# Side-chain chemistry of a minibinder against a DUF3291 protein

The surface covered by the binder comprises a helix, a neighbouring strand and their flanking loops on a DUF3291 domain-containing protein from Flavobacteriia. It presents exposed hydrophobic side chains bordered by lysines and polar residues.

Target sequence: MIAYISKNEFRNPMLGFKLNQQKAQLLKIAKRTKGFRGLQTKWSVNGVYFMTLWKSEEQLDAFLARTDVKEIFESRIKQIDVHTYRISAINFIPWREVIAMMSRHSNRLSAVN

Starting minibinder, 89 residues: DEDFLDEFDSPEIQELFRKMYEDMKKYYGDKEVRTFIALFKASYREARRLAKKNGLDDDDDDFVHAFMEIFFGRLGRYLLDDDIDEFLQ

Backbone model:
Amino acid sequence: MIAYISKNEFRNPMLGFKLNQQKAQLLKIAKRTKGFRGLQTKWSVNGVYFMTLWKSEEQLDAFLARTDVKEIFESRIKQIDVHTYRISAINFIPWREVIAMMSRHSNRLSAVN
Amino acid sequence: DEDFLDEFDSPEIQELFRKMYEDMKKYYGDKEVRTFIALFKASYREARRLAKKNGLDDDDDDFVHAFMEIFFGRLGRYLLDDDIDEFLQ
């Protein structure tokens, strides 16, 4: 299986309503999409992580290519910093590991000049 | 009304309240601001009850997650999405 993770950081916490709506819209579509295995979320005061689990990368790619999914992402709010990550997984990855991994990746990119 | 901020043991949640309160006062009337305050308090208390039941501290990441999930769910029912979009432009 594959996990698709998005880290959504906001400077303005009022954007939390929009992110929560976006999650609900994406979940509705994902539940009807072949290969979807589940959604988990992790909120902080600075943003939210979304993790979706898929049977295969091909099924994840088919979901992300949908016009209605693209429209949800294209309605994005300008003050949200979005980072995405894919990883092979047997199940949902523990949030401590996700957060550590994505922090390490961000720091590595910042160090490359 | 900031006199209930002492009720929050988390500096992160106090700062979150301050940021949202300033935006609420800027874009909404007194009734909406009072509703925001009431929902913030009610959501904090509910998350705290759940944390106590499960043995979680108020500064635990799972407590913050539960609070944010409850609060954004409740507040979204009282604010129009169009008003939020105008603010976020």

All structures and binding outcomes described here come from computation, not measurement. Each variant mutates the running best, initially the starting design, and is compared with it.

## 1. Phe72Arg + Asp85Tyr

Phe72Arg + Asp85Tyr likely makes a far poorer binder than the starting design. Phe72 originally rests against target Pro13, Gly16, Phe17 and Trp43, while Asp85 forms a salt bridge with target Lys18. The variant cannot be placed reliably on the target. Burying a charge and removing an ion pair are both plausible causes.

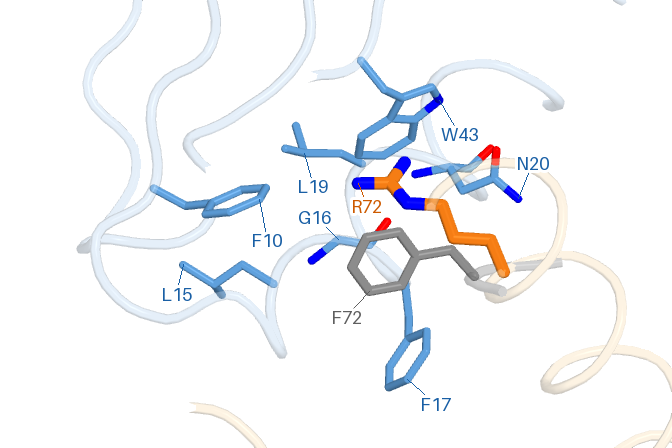
Phe72Arg, overlaid on the earlier pose near target Gly16, Phe17 and Trp43, with the old side chain gray, the new one orange and target residues blue. Only one of the repeated predictions is pictured each time, with dashes for its possible hydrogen bonds; the discussion ignores those that don't recur across predictions.

## 2. Met20Leu + Asp61Gln

Predicted binding after Met20Leu + Asp61Gln is reduced. Leu20 retains methionine's contacts with target Pro13 and Met14, and residue 61 still only grazes target Lys42. The contacts leave the decline unexplained, although leucine's branching or the lost negative charge could contribute.

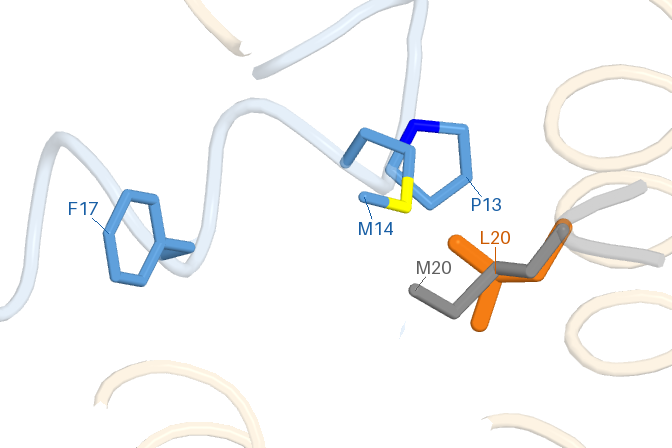
Met20Leu beside target Pro13, Met14 and Phe17.

## 3. Asp61Glu + Phe87Leu

In the Asp61Glu + Phe87Leu variant, the modelled interaction is preserved. Glu61 keeps an acid at the fringe of target Lys42, and Leu87 replaces phenylalanine against target Met14, suggesting that this contact needs no aromatic ring. Neither mutation is retained.

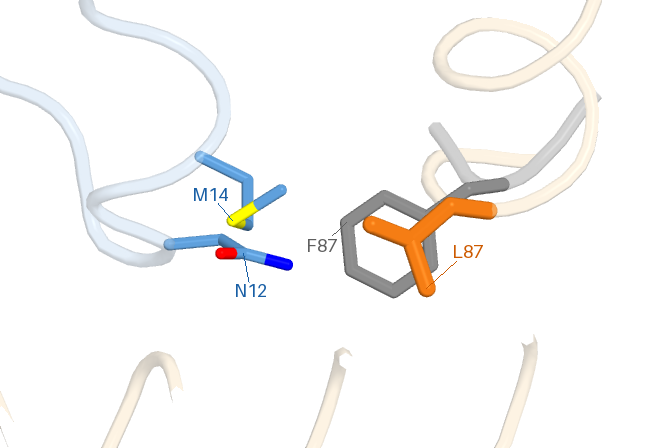
Phe87Leu near target Asn12 and Met14.

## 4. Gly73Pro + Ile84Val

The model suggests that Gly73Pro + Ile84Val leaves affinity about where it was. Pro73 meets target Asn20, which glycine scarcely reaches, and the smaller Val84 still touches target Phe17. Binder Glu69 gains a hydrogen bond to target Trp43. These additions bring no evident net benefit, and the starting design stands.

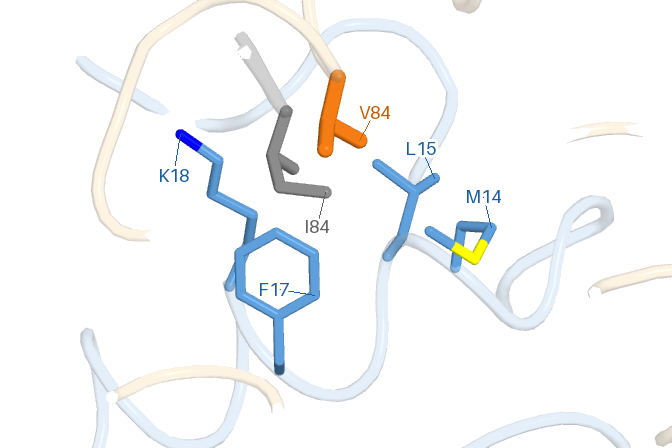
Ile84Val near target Met14, Phe17 and Lys18.

## 5. Phe72Leu + Ile84Leu

Phe72Leu + Ile84Leu likely gives a better binder than the running best. Leu72 loses target Pro13 but keeps Gly16, Phe17 and Trp43, while Leu84 maintains the Phe17 contact. Binder Met20 and Phe71 now also reach target Phe17, so the gain may reflect closer packing around that ring. Both mutations are carried forward.

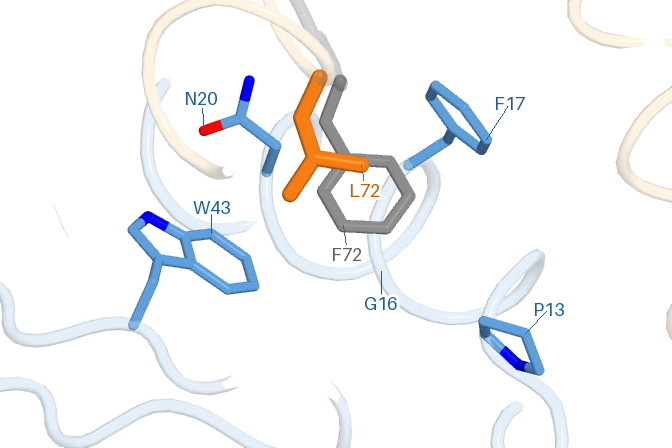
Phe72Leu among target Gly16, Phe17 and Trp43.

## 6. Leu72Met + Leu75Ala

Binding after Leu72Met + Leu75Ala is predicted to improve. The flexible Met72 adds target Asn20 to leucine's contacts, and Ala75 still touches target Phe17 despite its smaller size. Added reach or relieved crowding could be responsible. This variant becomes the running best.

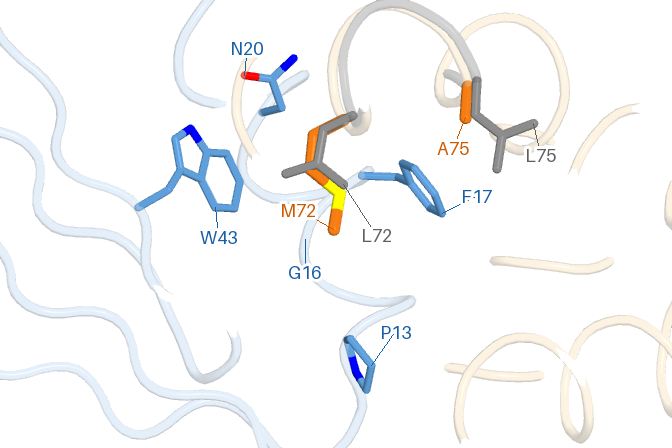
Leu72Met and Leu75Ala near target Phe17, Asn20 and Trp43.

## 7. Lys19Ile + Met68Ile

In the Lys19Ile + Met68Ile variant, the computed interaction is weakened. Ile19 stays against target Pro13 and Ile68 against target Trp43, Ser44 and Val45, but binder Val64 loses target Ser44. A rigid, β-branched residue may fit along this strand less well than methionine, though the change at 19 could also matter.

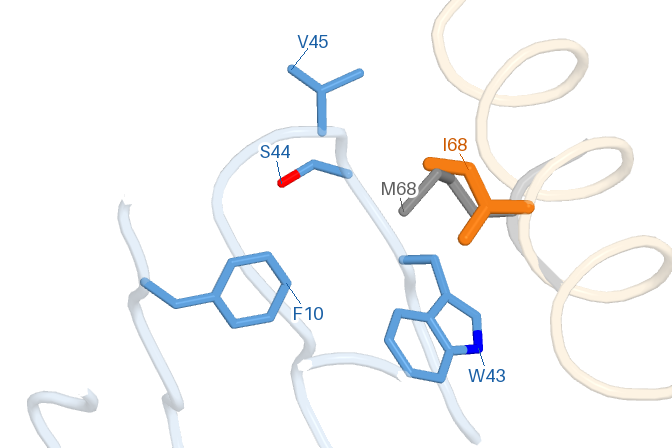
Met68Ile beside target Trp43, Ser44 and Val45.

## 8. Leu16Asp + Asp61Phe

The model suggests that Leu16Asp + Asp61Phe lowers affinity. Asp16 keeps target Pro13 and adds Val45, placing a carboxylate against nonpolar groups at a probable desolvation cost. Phe61 gives up the marginal contact with target Lys42. Binder Ile13 and Phe17 reach target Val45 as binder Glu12 leaves it, evidently without compensating.

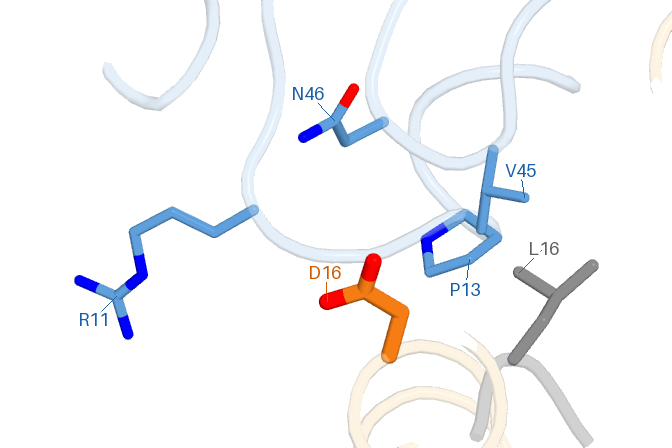
Leu16Asp near target Pro13 and Val45.

## 9. His65Glu + Phe87Ser

His65Glu + Phe87Ser likely yields a much poorer binder than the running best. Glu65 lies against target Lys42 and Trp43 but lacks histidine's hydrogen bond to the Trp43 backbone. Ser87 abandons target Asn12 and Met14, and binder Val64 loses target Ser44. Weakening two separate parts of the interface may explain the large decline.

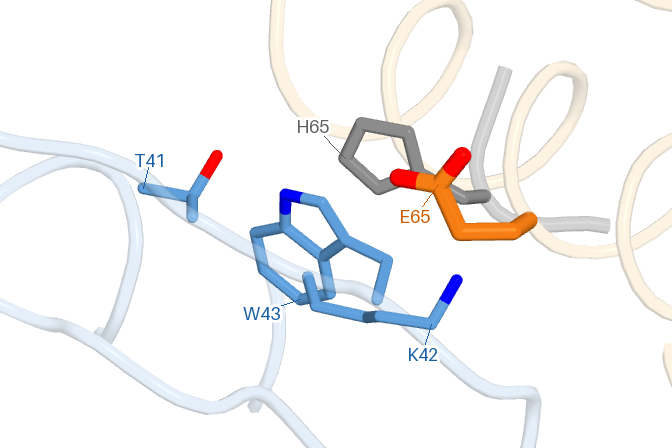
His65Glu beside target Thr41, Lys42 and Trp43.

## 10. Met72Phe + Gly73Ala

Predicted binding after Met72Phe + Gly73Ala is essentially unchanged. Phe72 touches the same four target residues as methionine, and Ala73 remains at the margin of target Asn20, although binder Met68 loses target Val45. The site around 72 appears to accept several hydrophobic shapes. The running best stands.

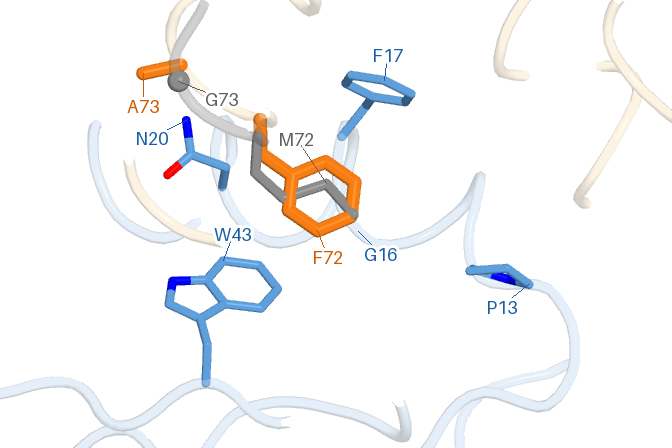
Met72Phe and Gly73Ala near target Gly16, Phe17, Asn20 and Trp43.

## 11. Asp62Arg + Leu88Ala

In the Asp62Arg + Leu88Ala variant, the modelled interaction is maintained. Arg62 forfeits the salt bridge to target Lys42, but binder Asp61 takes it over, perhaps cushioning the charge reversal. Ala88 loses leucine's packing against target Leu15 and Lys18 and only brushes Leu15 and Gln79, suggesting that hydrophobic bulk here is dispensable. Neither mutation is kept.

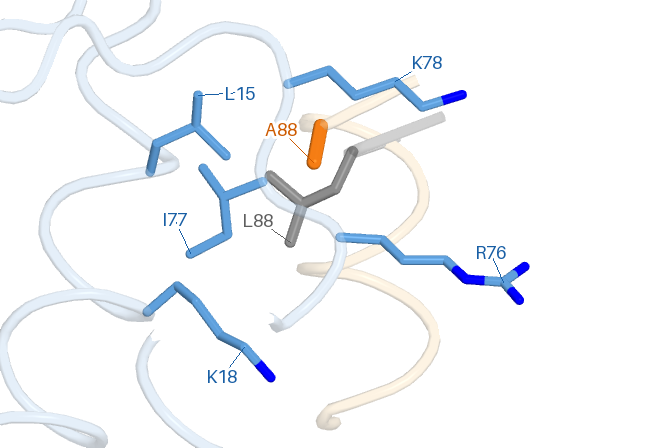
Leu88Ala near target Leu15 and Lys18.

## 12. Leu84Met + Phe87Arg

The model suggests that Leu84Met + Phe87Arg leaves affinity much as before. Leu84 touches target Met14 in the running best, and Met84 reaches both Met14 and Phe17. Arg87 loses target Asn12 and Met14, but binder Tyr28 moves against Met14 and may compensate. Although the pair is not retained, its tolerance points to His65Glu as the likelier problem in variant 9.

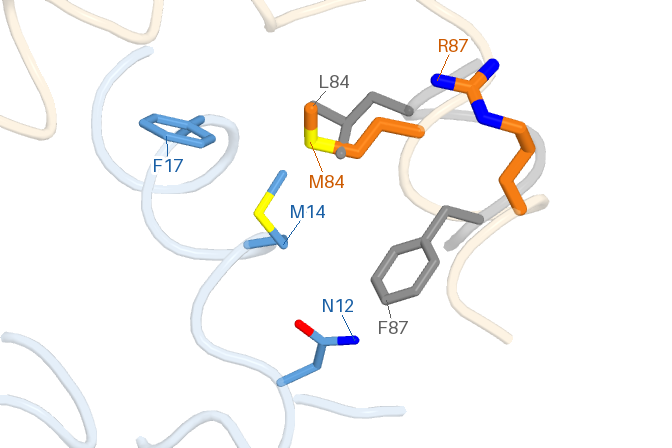
Leu84Met and Phe87Arg near target Asn12, Met14 and Phe17.

## 13. Met72Leu + Leu88Asp

Met72Leu + Leu88Asp is likely a better binder than the running best. Leu72 preserves all of methionine's contacts. Asp88 keeps target Leu15 and reaches the loop from Ile77 to Gln79, hydrogen bonding to the backbone of Lys78 and Gln79, while binder Leu84 takes over its packing on target Lys18. The new polar contacts are a plausible, though not isolated, source of the gain. Both mutations are carried forward.

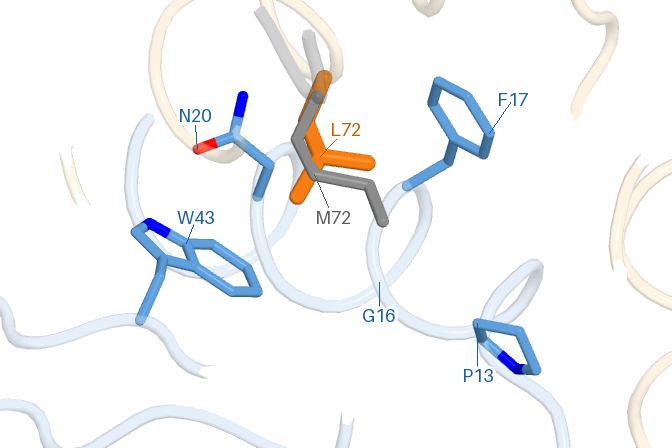
Met72Leu among target Gly16, Phe17, Asn20 and Trp43.

## 14. Val64Leu + Asp85Tyr

Binding after Val64Leu + Asp85Tyr is expected to decline. Leu64 loses target Ser44, and Tyr85 trades the salt bridge with target Lys18 for a glancing contact with Gln79. Hydrogen bonds from binder Asp81 to target Gln21 and from binder Asp88 to target Lys78 also disappear. Asp85 may therefore help position its neighbours.

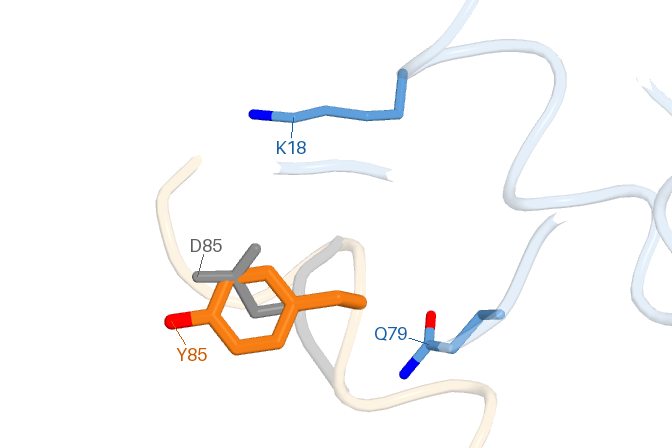
Asp85Tyr near target Lys18 and Gln79.

## 15. Lys19Arg + Gly73Ala

In the Lys19Arg + Gly73Ala variant, the predicted interaction holds steady. Arg19 keeps target Pro13 and adds a hydrogen bond to the backbone of target Arg11, while Ala73 hardly reaches target Asn20. The new bond may simply replace one with water. The running best is unchanged.

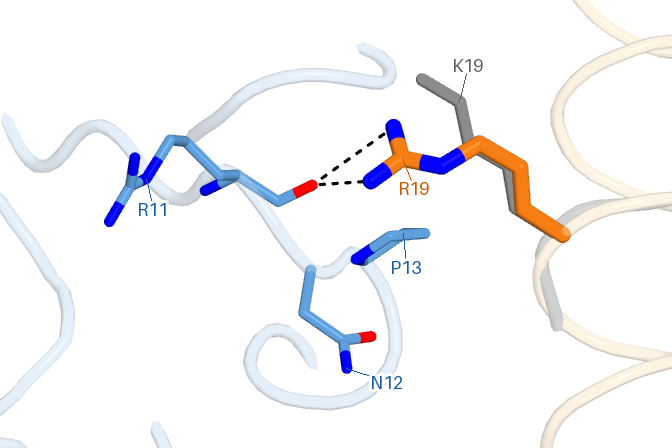
Lys19Arg beside target Arg11, Asn12 and Pro13.

## 16. His65Thr + Ala75Val

The model suggests that His65Thr + Ala75Val leaves affinity far lower than before. Thr65 keeps target Thr41 and the hydrogen bond to the Trp43 backbone but loses Lys42, so the bond alone may be insufficient. Val75 still meets target Phe17, while binder Met20 loses it, possibly through crowding. New polar contacts from binder Lys19 and Glu69 do not offset the losses.

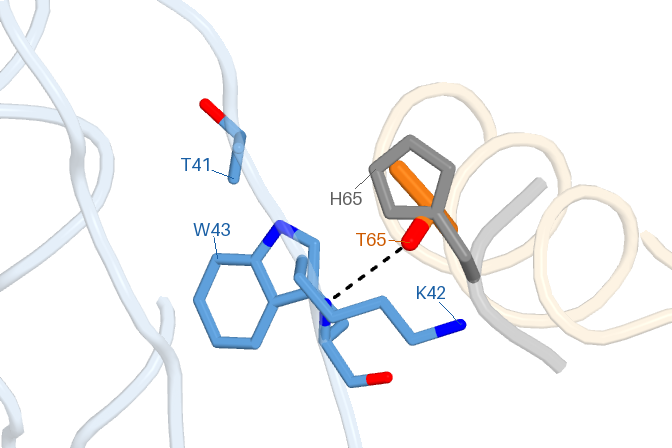
His65Thr beside target Thr41, Lys42 and Trp43.

## 17. Asp62Ser + Leu79Phe

Asp62Ser + Leu79Phe is likely on par with the running best. Ser62 gives up the salt bridge to target Lys42, whereas Phe79 keeps target Phe17 and adds Met14. The effects may cancel, or both may be small. Neither mutation is retained.

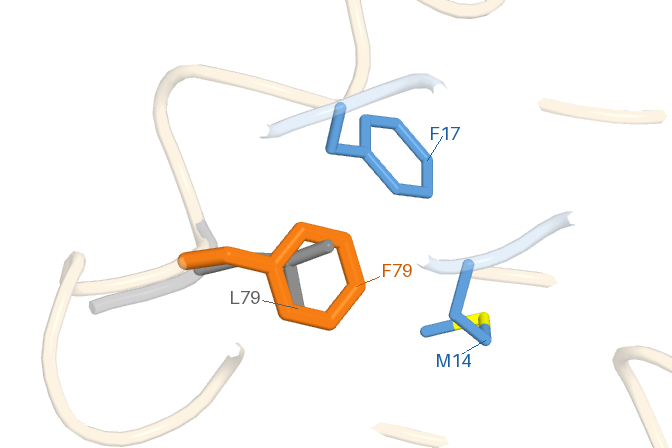
Leu79Phe near target Met14 and Phe17.

## 18. Asp23Tyr + Leu79Asn

Computed binding after Asp23Tyr + Leu79Asn is reduced. Tyr23 lies against target Asn12 and Met14 but lacks aspartate's hydrogen bond to Asn12. The polar Asn79 no longer covers target Phe17, and binder Met68 loses target Ser44. Either mutation could account for the decline.

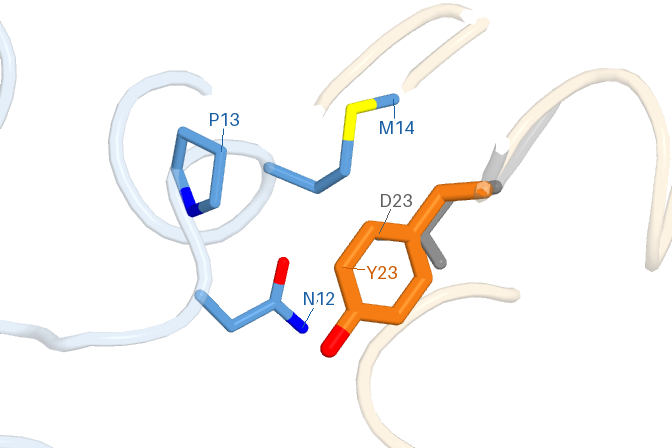
Asp23Tyr near target Asn12, Pro13 and Met14.

## What the predictions favor

The best design overall is variant 13, which differs from the start by Phe72Leu + Leu75Ala + Ile84Leu + Leu88Asp. It is predicted to bind far better, with a confidently modelled interface.

Final sequence: DEDFLDEFDSPEIQELFRKMYEDMKKYYGDKEVRTFIALFKASYREARRLAKKNGLDDDDDDFVHAFMEIFLGRAGRYLLDDDLDEFDQ

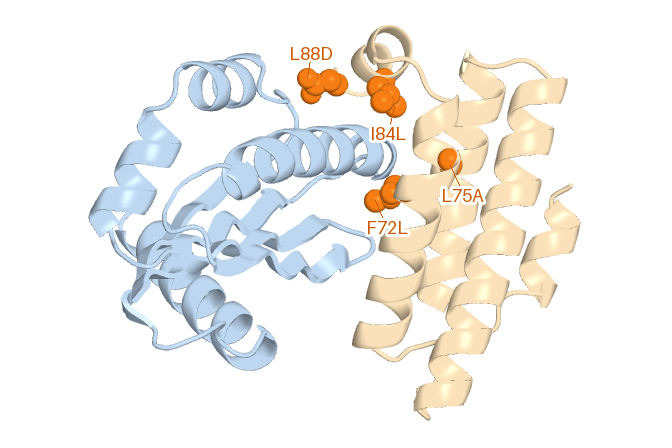
The final complex, with the target pale blue, the binder pale orange and side chains that differ from the start as orange spheres.

Because mutations come in pairs, preferences at single positions remain inferences. The predictions favor a hydrophobic enclosure of target Phe17, built from binder Met20, Phe71, Leu72, Ala75, Leu79 and Leu84. Position 72 also reaches target Trp43 and accepts leucine, methionine or phenylalanine, while alanine suffices at 75. Along the target strand, they favor binder Val64, Met68 and especially His65, which combines packing with a backbone hydrogen bond.

At the rim, the favored binder residues are aspartates: Asp23 for target Asn12, Asp85 for target Lys18, and Asp88 for the backbone of target Lys78 and Gln79. Binder positions 62, 73 and 87 appear more permissive. The predictions argue against charge at binder positions 16 and 72, a polar residue at 79, and replacing His65 or the acids at 23, 61 and 85 with unlike side chains.